Mutating a minibinder against a bacterial DUF4398 protein

The chemical problem at this site is a helical surface on which leucine, isoleucine and aromatic side chains lie among lysine, arginine and aspartate. A binder has to cover nonpolar groups without stranding the charges beside them. The target is a bacterial DUF4398 domain-containing protein, and the binder is a 65-residue helical minibinder.

Target sequence: MLKNSNTFLLFAAVLVFLAGCNSKPIHELILADTAIKAAQKAKADSLATDLYRKAENNFLRAKQDYREGYYDSCRNFADTARQTAEQAEYQALLKQSKMKGSESSDDYGSY

Starting binder: SLIEEIQEFLIFNKDDMDEDKVEKLVNILKKNIEKGDEGIKEIYEEDKDIMPEKIREAFEKALSQ

Structure prediction before any mutation:
């Protein structure tokens, strides 16, 4: 027979708060989607393909977990998708900058 | 909340929507954010004909509270 009513009451209260305080991570999905769109605008789908595909795959997993109610996992995948998409965008912009720089003079005499 | 339901609908459905319909729903979202709960009735009456069915039902539920 369980004797610790206060422990059960605290445990039950924590479960209710976790269920009630676990808000849907829609903002995390929006941030990930926005970052993927920005990466696509920078042409990361061709200039940083592996990173761009990784971002898309993590975003799809985040959306799947959201539909299944696995909100902590959804946040993790959405945050990964956002970060990876930002890396993909940066890589694409850097590659574009190097292509523009090599259209300059090929003067070698400085570092 | 009604803002969250519109955002959720956009995330999961915008790739299957005309760009014009996406823009209209984004404008509905902006109005809802700007006007708050007091503006829900005005937005519904103005835009109910252009809302996706799920979003229209969400507005109707909010108005019947």
């Amino acid at each position: 027979m369980l004797k610790n009513s206060n422990t059960f009451l605290l445990f039950a209260a924590v479960l209710v708060f976790l269920a009630g305080c676990n808000s849907k991570p829609i903002h995390e999905l929006i941030l990930a989607d926005t970052a993927i769109k920005a990466a696509q605008k920078a042409k990361a789908d061709s200039l940083a393909t592996d990173l761009y595909r990784k971002a898309e795959n993590n975003f799809l997993r985040a959306k799947q977990d959201y539909r299944e109610g696995y909100y902590d996992s959804c946040r993790n995948f959405a945050d990964t998708a956002r970060q990876t998409a930002e890396q993909a965008e940066y890589q694409a912009l850097l590659k574009q900058s190097k292509m523009k720089g090599s259209e300059s003079s090929d003067d070698y005499g400085s570092y | 909340s009604l803002i969250e339901e519109i955002q959720e609908f956009l995330i999961f459905n915008k790739d299957d929507m005309d760009e014009d319909k996406v823009e209209k729903l984004v404008n509905i979202l902006k109005k809802n954010i700007e006007k708050g709960d007091e503006g829900i009735k005005e937005i519904y009456e103005e835009d109910k004909d252009i809302m996706p069915e799920k979003i229209r039902e969400a507005f109707e539920k909010a108005l019947s509270q």

Every structure and effect described here is computed, and none has been measured in a binding experiment. Mutations always refer to the binder. Each step is made on the running best, initially the starting design, and compared with it.

Step 1. E4D/E8A/K14L is computed to be strongly unfavorable. In the starting design, E4 and E8 lie in helix 1, where E4 grazes target I26 and E8 rests against target Y66 and hydrogen-bonds to it. K14, in the following loop, forms a salt bridge with target D33. Alanine and leucine cannot supply these polar bonds, but the variant has no reliable placement on the target, so the individual effects are unknown.

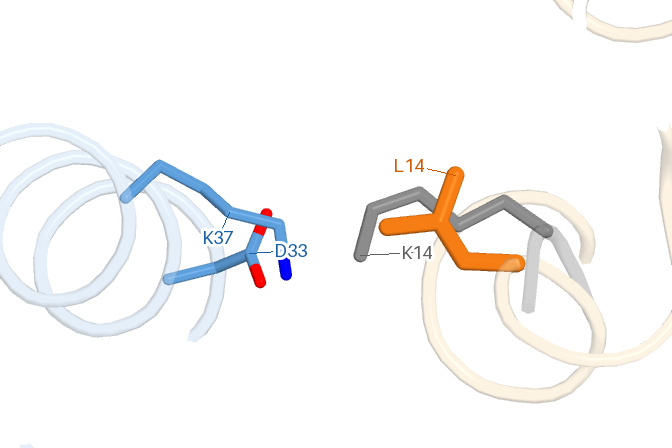
K14L overlaid on the earlier pose near target D33 and K37, with the old side chain gray, the new one orange and target residues blue. These views use one predicted model apiece and draw its polar contacts as dashes; the description keeps to bonds found in a majority of the models.

Step 2. F9Y ranks about level with the starting design. Neither ring at this helix 1 position makes lasting contact with the target, which probably explains why the added hydroxyl is neutral. The mutation is not retained.

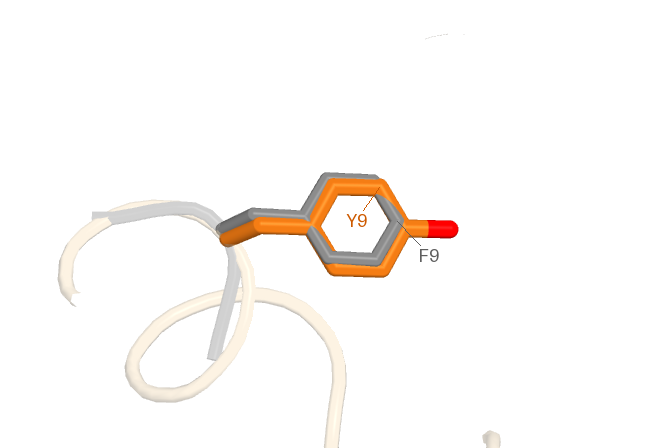
F9Y, with no target residue near enough to draw.

Step 3. F12E/D15Q ranks far lower, and the model cannot settle on a complex. F12 in helix 1 normally lies against target L29, K63, Y66 and R67, whereas loop residue D15 has no regular partner. Replacing the ring with a carboxylate is the likelier cause, although the pair is not separated.

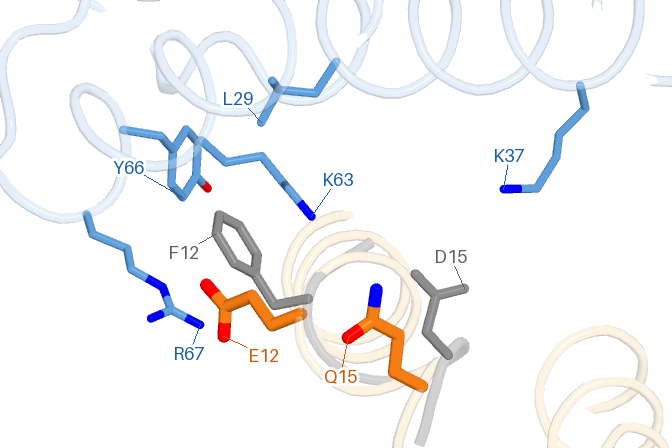
F12E/D15Q overlaid on the earlier pose, with target L29, K63, Y66 and R67.

Step 4. E4R/Q7F/F12Y is predicted to be severely damaging and yields no dependable pose. It reverses a charge near target I26, enlarges the helix 1 residue that touches target I30, and adds a hydroxyl to the ring at position 12. Crowding is plausible, but cannot be assigned to any one mutation.

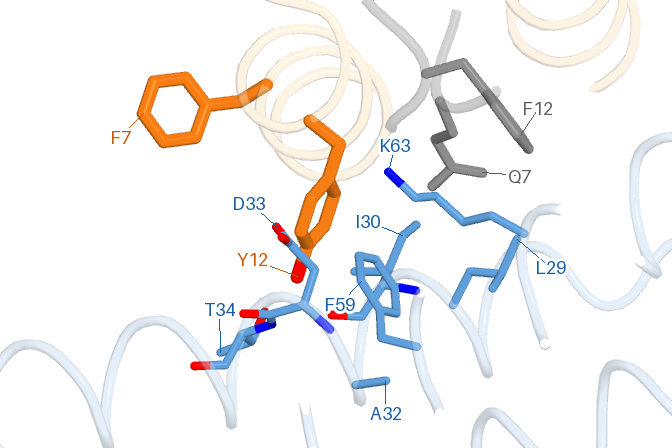
Q7F and F12Y overlaid on the earlier pose, with target L29, I30, D33 and K63.

Step 5. With I11L/K14L/D15N, the design ranks much lower and its position on the target becomes uncertain. I11 sits in helix 1 against target L29, I30, D33 and K63. Leucine keeps its size but moves the branch point, which may spoil the fit. The loop mutations also remove two charges, including the partner of target D33.

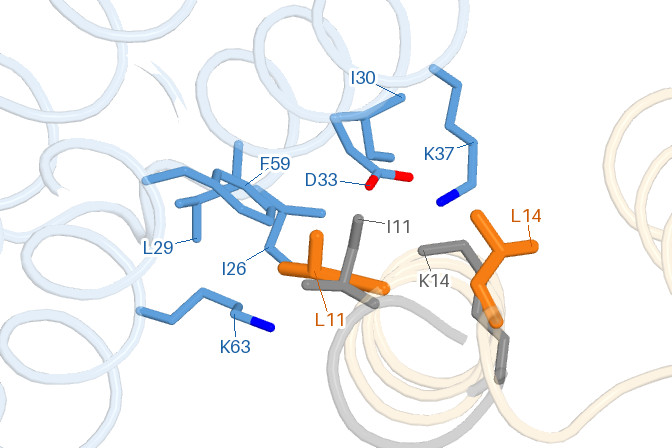
I11L and K14L among target L29, I30, D33, K37 and K63.

Step 6. Q7I/F12W is computed to be highly unfavorable. Isoleucine might seem suited to target I30, and tryptophan preserves an aromatic ring for target Y66, yet no credible binding geometry emerges. Greater hydrophobic bulk is evidently not sufficient, perhaps because shape also matters.

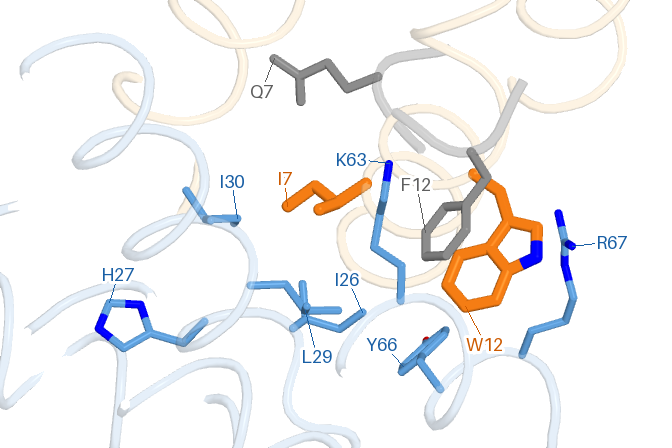
Q7I and F12W beside target L29, I30, K63, Y66 and R67.

Step 7. For Q7E/E8R/I11V, the predicted damage is large, and the docking is unresolved. The mutations put a negative charge beside target I30, reverse the charge beside target Y66 and shorten the side chain covering target L29 and I30. Any of these could be responsible. The starting design remains the running best.

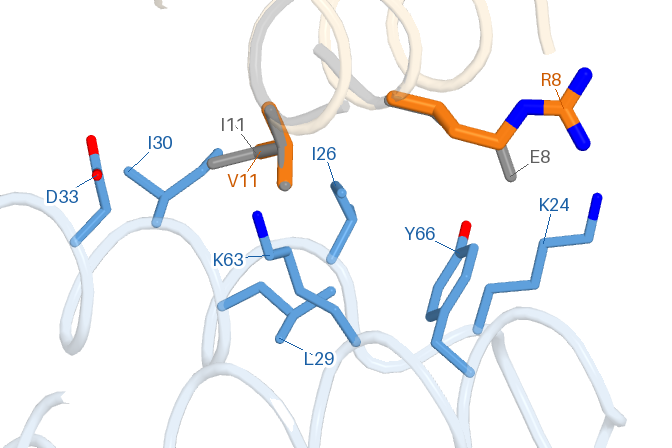
E8R and I11V overlaid on the earlier pose, with target I26, L29, I30 and Y66.

Step 8. E8M is predicted to be strongly advantageous and becomes the running best. The glutamate engaged only target Y66. Methionine gives up that hydrogen bond but keeps the ring contact and also reaches target I26, L29 and I30. Elsewhere, binder E4 settles against target I30, and the backbone of binder I11 gains a hydrogen bond to target K63. A flexible, uncharged chain appears to suit this nonpolar patch better than a carboxylate, which is costly to remove from water.

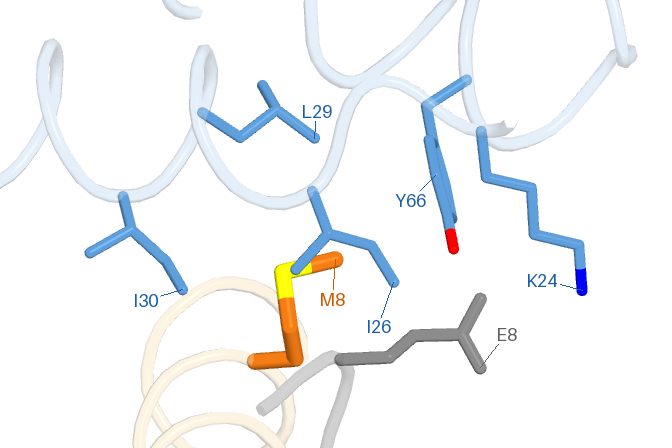
E8M with target I26, L29, I30 and Y66.

Step 9. M8L/F12E ranks far below the running best, and the binder adopts a different pose. L8 leaves target I26, L29 and I30 for K63, Y66 and R67, which F12 formerly covered. E12 forms a salt bridge with target K63 and a backbone hydrogen bond with target K37. These polar bonds apparently do not repay the lost nonpolar contacts, although leucine cannot be judged separately.

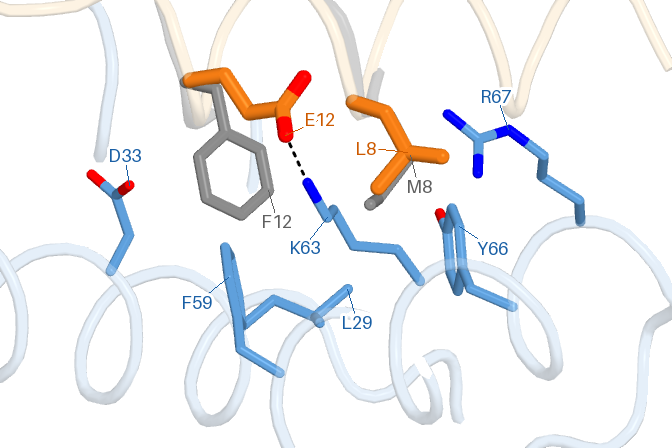
M8L/F12E with the old binder overlaid on the new pose, near target L29, K63, Y66 and R67.

Step 10. E4Q/I11Y is computed to be very unfavorable, leaving no trustworthy pose. In the running best, E4 hydrogen-bonds to target H27 and touches I30, while I11 fits among target I30, D33, F59 and K63. Glutamine can still form hydrogen bonds, so the bulky tyrosine is the more likely difficulty.

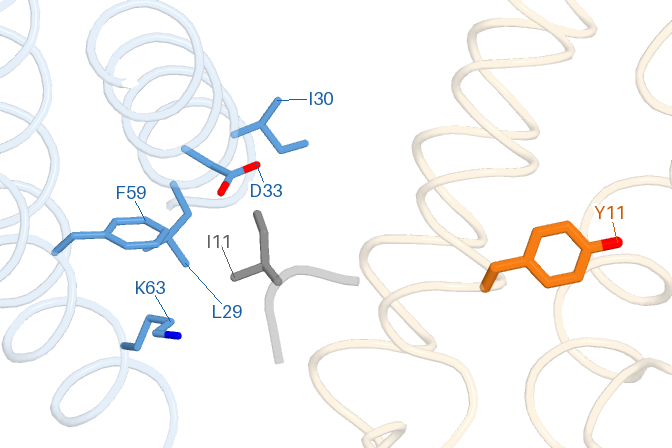
I11Y overlaid on the earlier pose, with target L29, I30, D33, F59 and K63.

Step 11. F9Y/K14Q/I55V ranks higher, and all three mutations are carried forward. K14, by now only brushing target D33, gives way to a glutamine that hydrogen-bonds to it. Helix 3 also engages: binder E46 and D47 form salt bridges with target K41, and binder I50 meets target K37. Position 9 and position 55, in helix 4, stay clear of the target. Since F9Y was neutral earlier, removing a positive charge near target K37 is a plausible explanation, but K14Q is not tested alone.

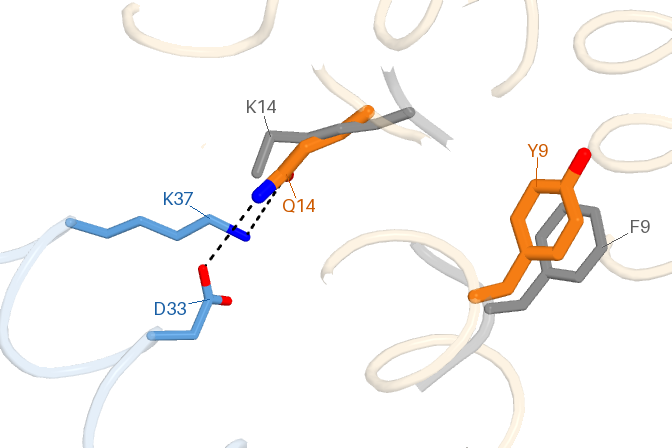
K14Q and F9Y, with target D33 and K37.

Step 12. I11F/E46Y is predicted to be very damaging, and the complex is no longer well defined. Phenylalanine may be too large for the space that I11 fills among target L29, I30, D33, F59 and K63. Tyrosine at position 46 also cannot maintain the salt bridge to target K41.

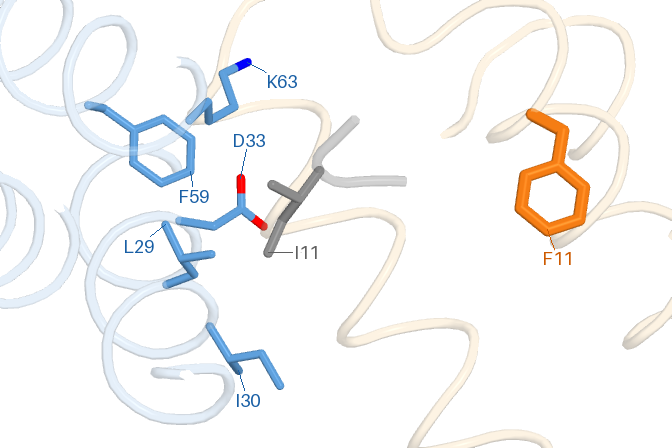
I11F overlaid on the earlier pose, with target L29, I30, D33, F59 and K63.

Step 13. I3V/I43V is computed to be favorable and gives the new running best. Position 3, just before helix 1, and position 43, in helix 3, make no persistent target contact before or after shortening. The salt bridge from binder E46 to target K41 disappears, so it seems dispensable. The contacts do not explain the gain.

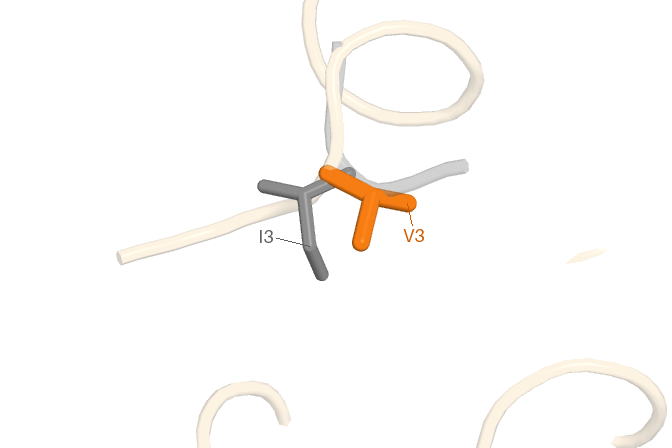
I3V, with no target residue within drawing range.

Step 14. D15E ranks much lower. The loop aspartate only skims target K63, whereas the longer glutamate forms a salt bridge with it, and binder M8 gains contact with target L29. However, binder Q14 loses its hydrogen bond to target D33, D47 its salt bridge to target K41, and I50 its contact with target K37. Reaching K63 may shift the binder enough to disengage helix 3, so an attractive ion pair can come at a net cost.

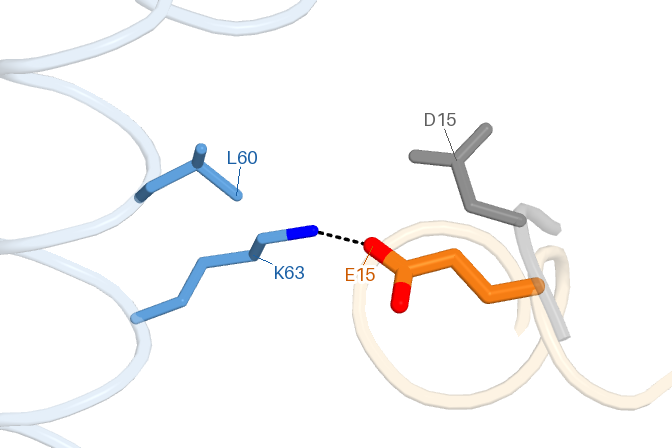
D15E beside target L60 and K63.

Step 15. The effect of I11E/F12Y/Q14Y is computed to be sharply unfavorable, with no convincing placement. I11E puts a carboxylate in a largely nonpolar site next to target D33, where repulsion is likely. The tyrosines also alter the ring beside target Y66 and replace the amide that hydrogen-bonds to target D33 and K37. Their contributions cannot be separated.

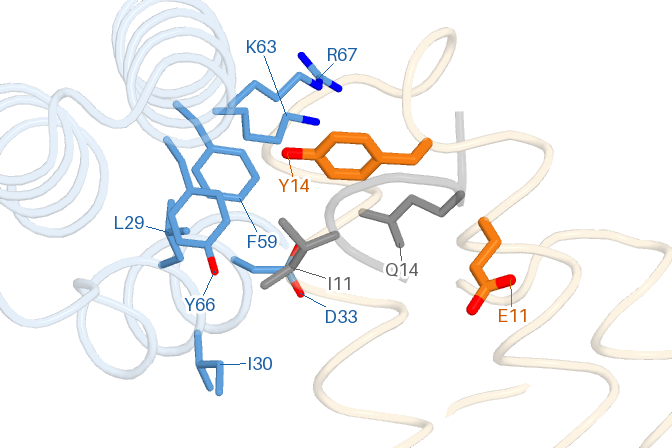
I11E and Q14Y overlaid on the earlier pose, with target L29, I30, D33, F59 and K63.

Step 16. Q7N/I11L/I50V ranks far lower. N7 still touches target I30, and V50 keeps the contacts of I50 with target K37, Q40 and K41. L11, however, retains only target L29 and F59, losing I30, D33 and K63, including the backbone hydrogen bond. Binder M8 also separates from target Y66, and binder F12 from target L29. The pattern suggests that isoleucine's branching helps seat helix 1, although I11L is not isolated.

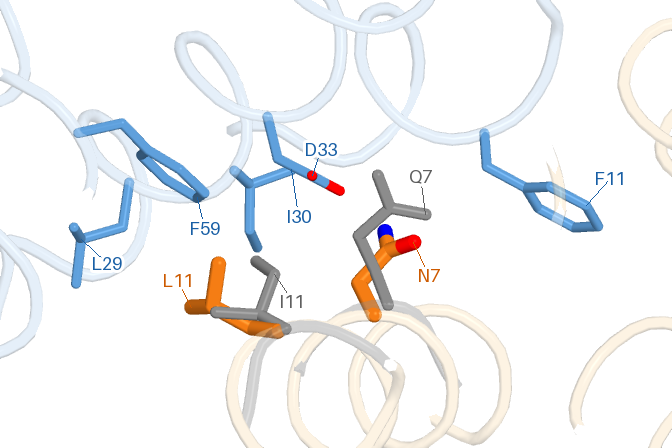
I11L and Q7N with the old binder overlaid on the new pose, near target L29, I30, D33 and F59.

Step 17. F12D is predicted to be severely damaging, and no reliable pose remains. This single mutation isolates position 12. Although target K63 and R67 are positively charged, aspartate does not substitute for the ring. The site probably needs a nonpolar surface against target L29, Y66 and the hydrocarbon stems of those basic residues.

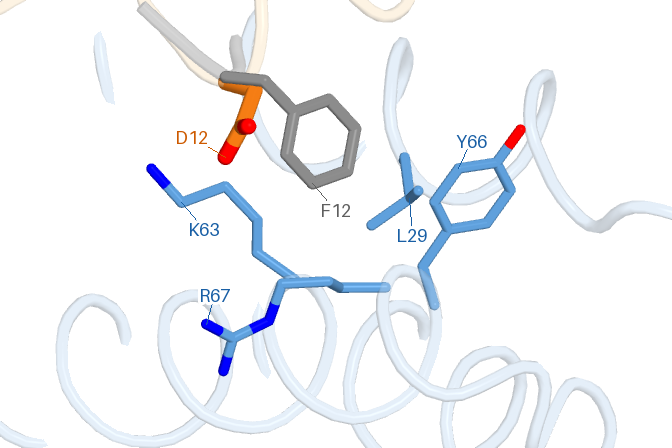
F12D with target L29, K63, Y66 and R67.

The best design overall is that of step 13, carrying I3V/E8M/F9Y/K14Q/I43V/I55V. It ranks far higher than the start, and its interface is predicted with confidence.

Final binder: SLVEEIQMYLIFNQDDMDEDKVEKLVNILKKNIEKGDEGIKEVYEEDKDIMPEKVREAFEKALSQ

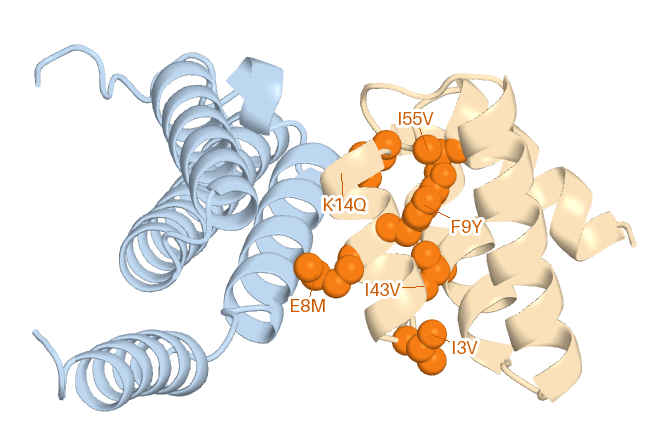
The whole final complex, with the target pale blue, the binder pale orange and side chains that differ from the start as orange spheres.

The predictions favor a closely fitted nonpolar face on binder helix 1. Position 8 benefits from flexible methionine against target I26, I30 and Y66. Position 11 appears to need isoleucine among target L29, I30, D33, F59 and K63, although its replacements are only tested alongside other mutations. Position 12 favors phenylalanine over target L29, K63, Y66 and R67, while binder E4 and Q7 border this face at target I30.

At the polar edge, the predictions favor a neutral amide at binder position 14, hydrogen-bonded to target D33 and K37. Helix 3 contributes an acid, D47, for target K41 and an aliphatic side chain, I50, against target K37, Q40 and K41. The changes to avoid are acids at position 12, lengthening D15 to glutamate and, less certainly, charge or altered shape at position 11 and larger rings at position 12. On this target, the predictions favor preserving the nonpolar fit over adding a salt bridge to K63.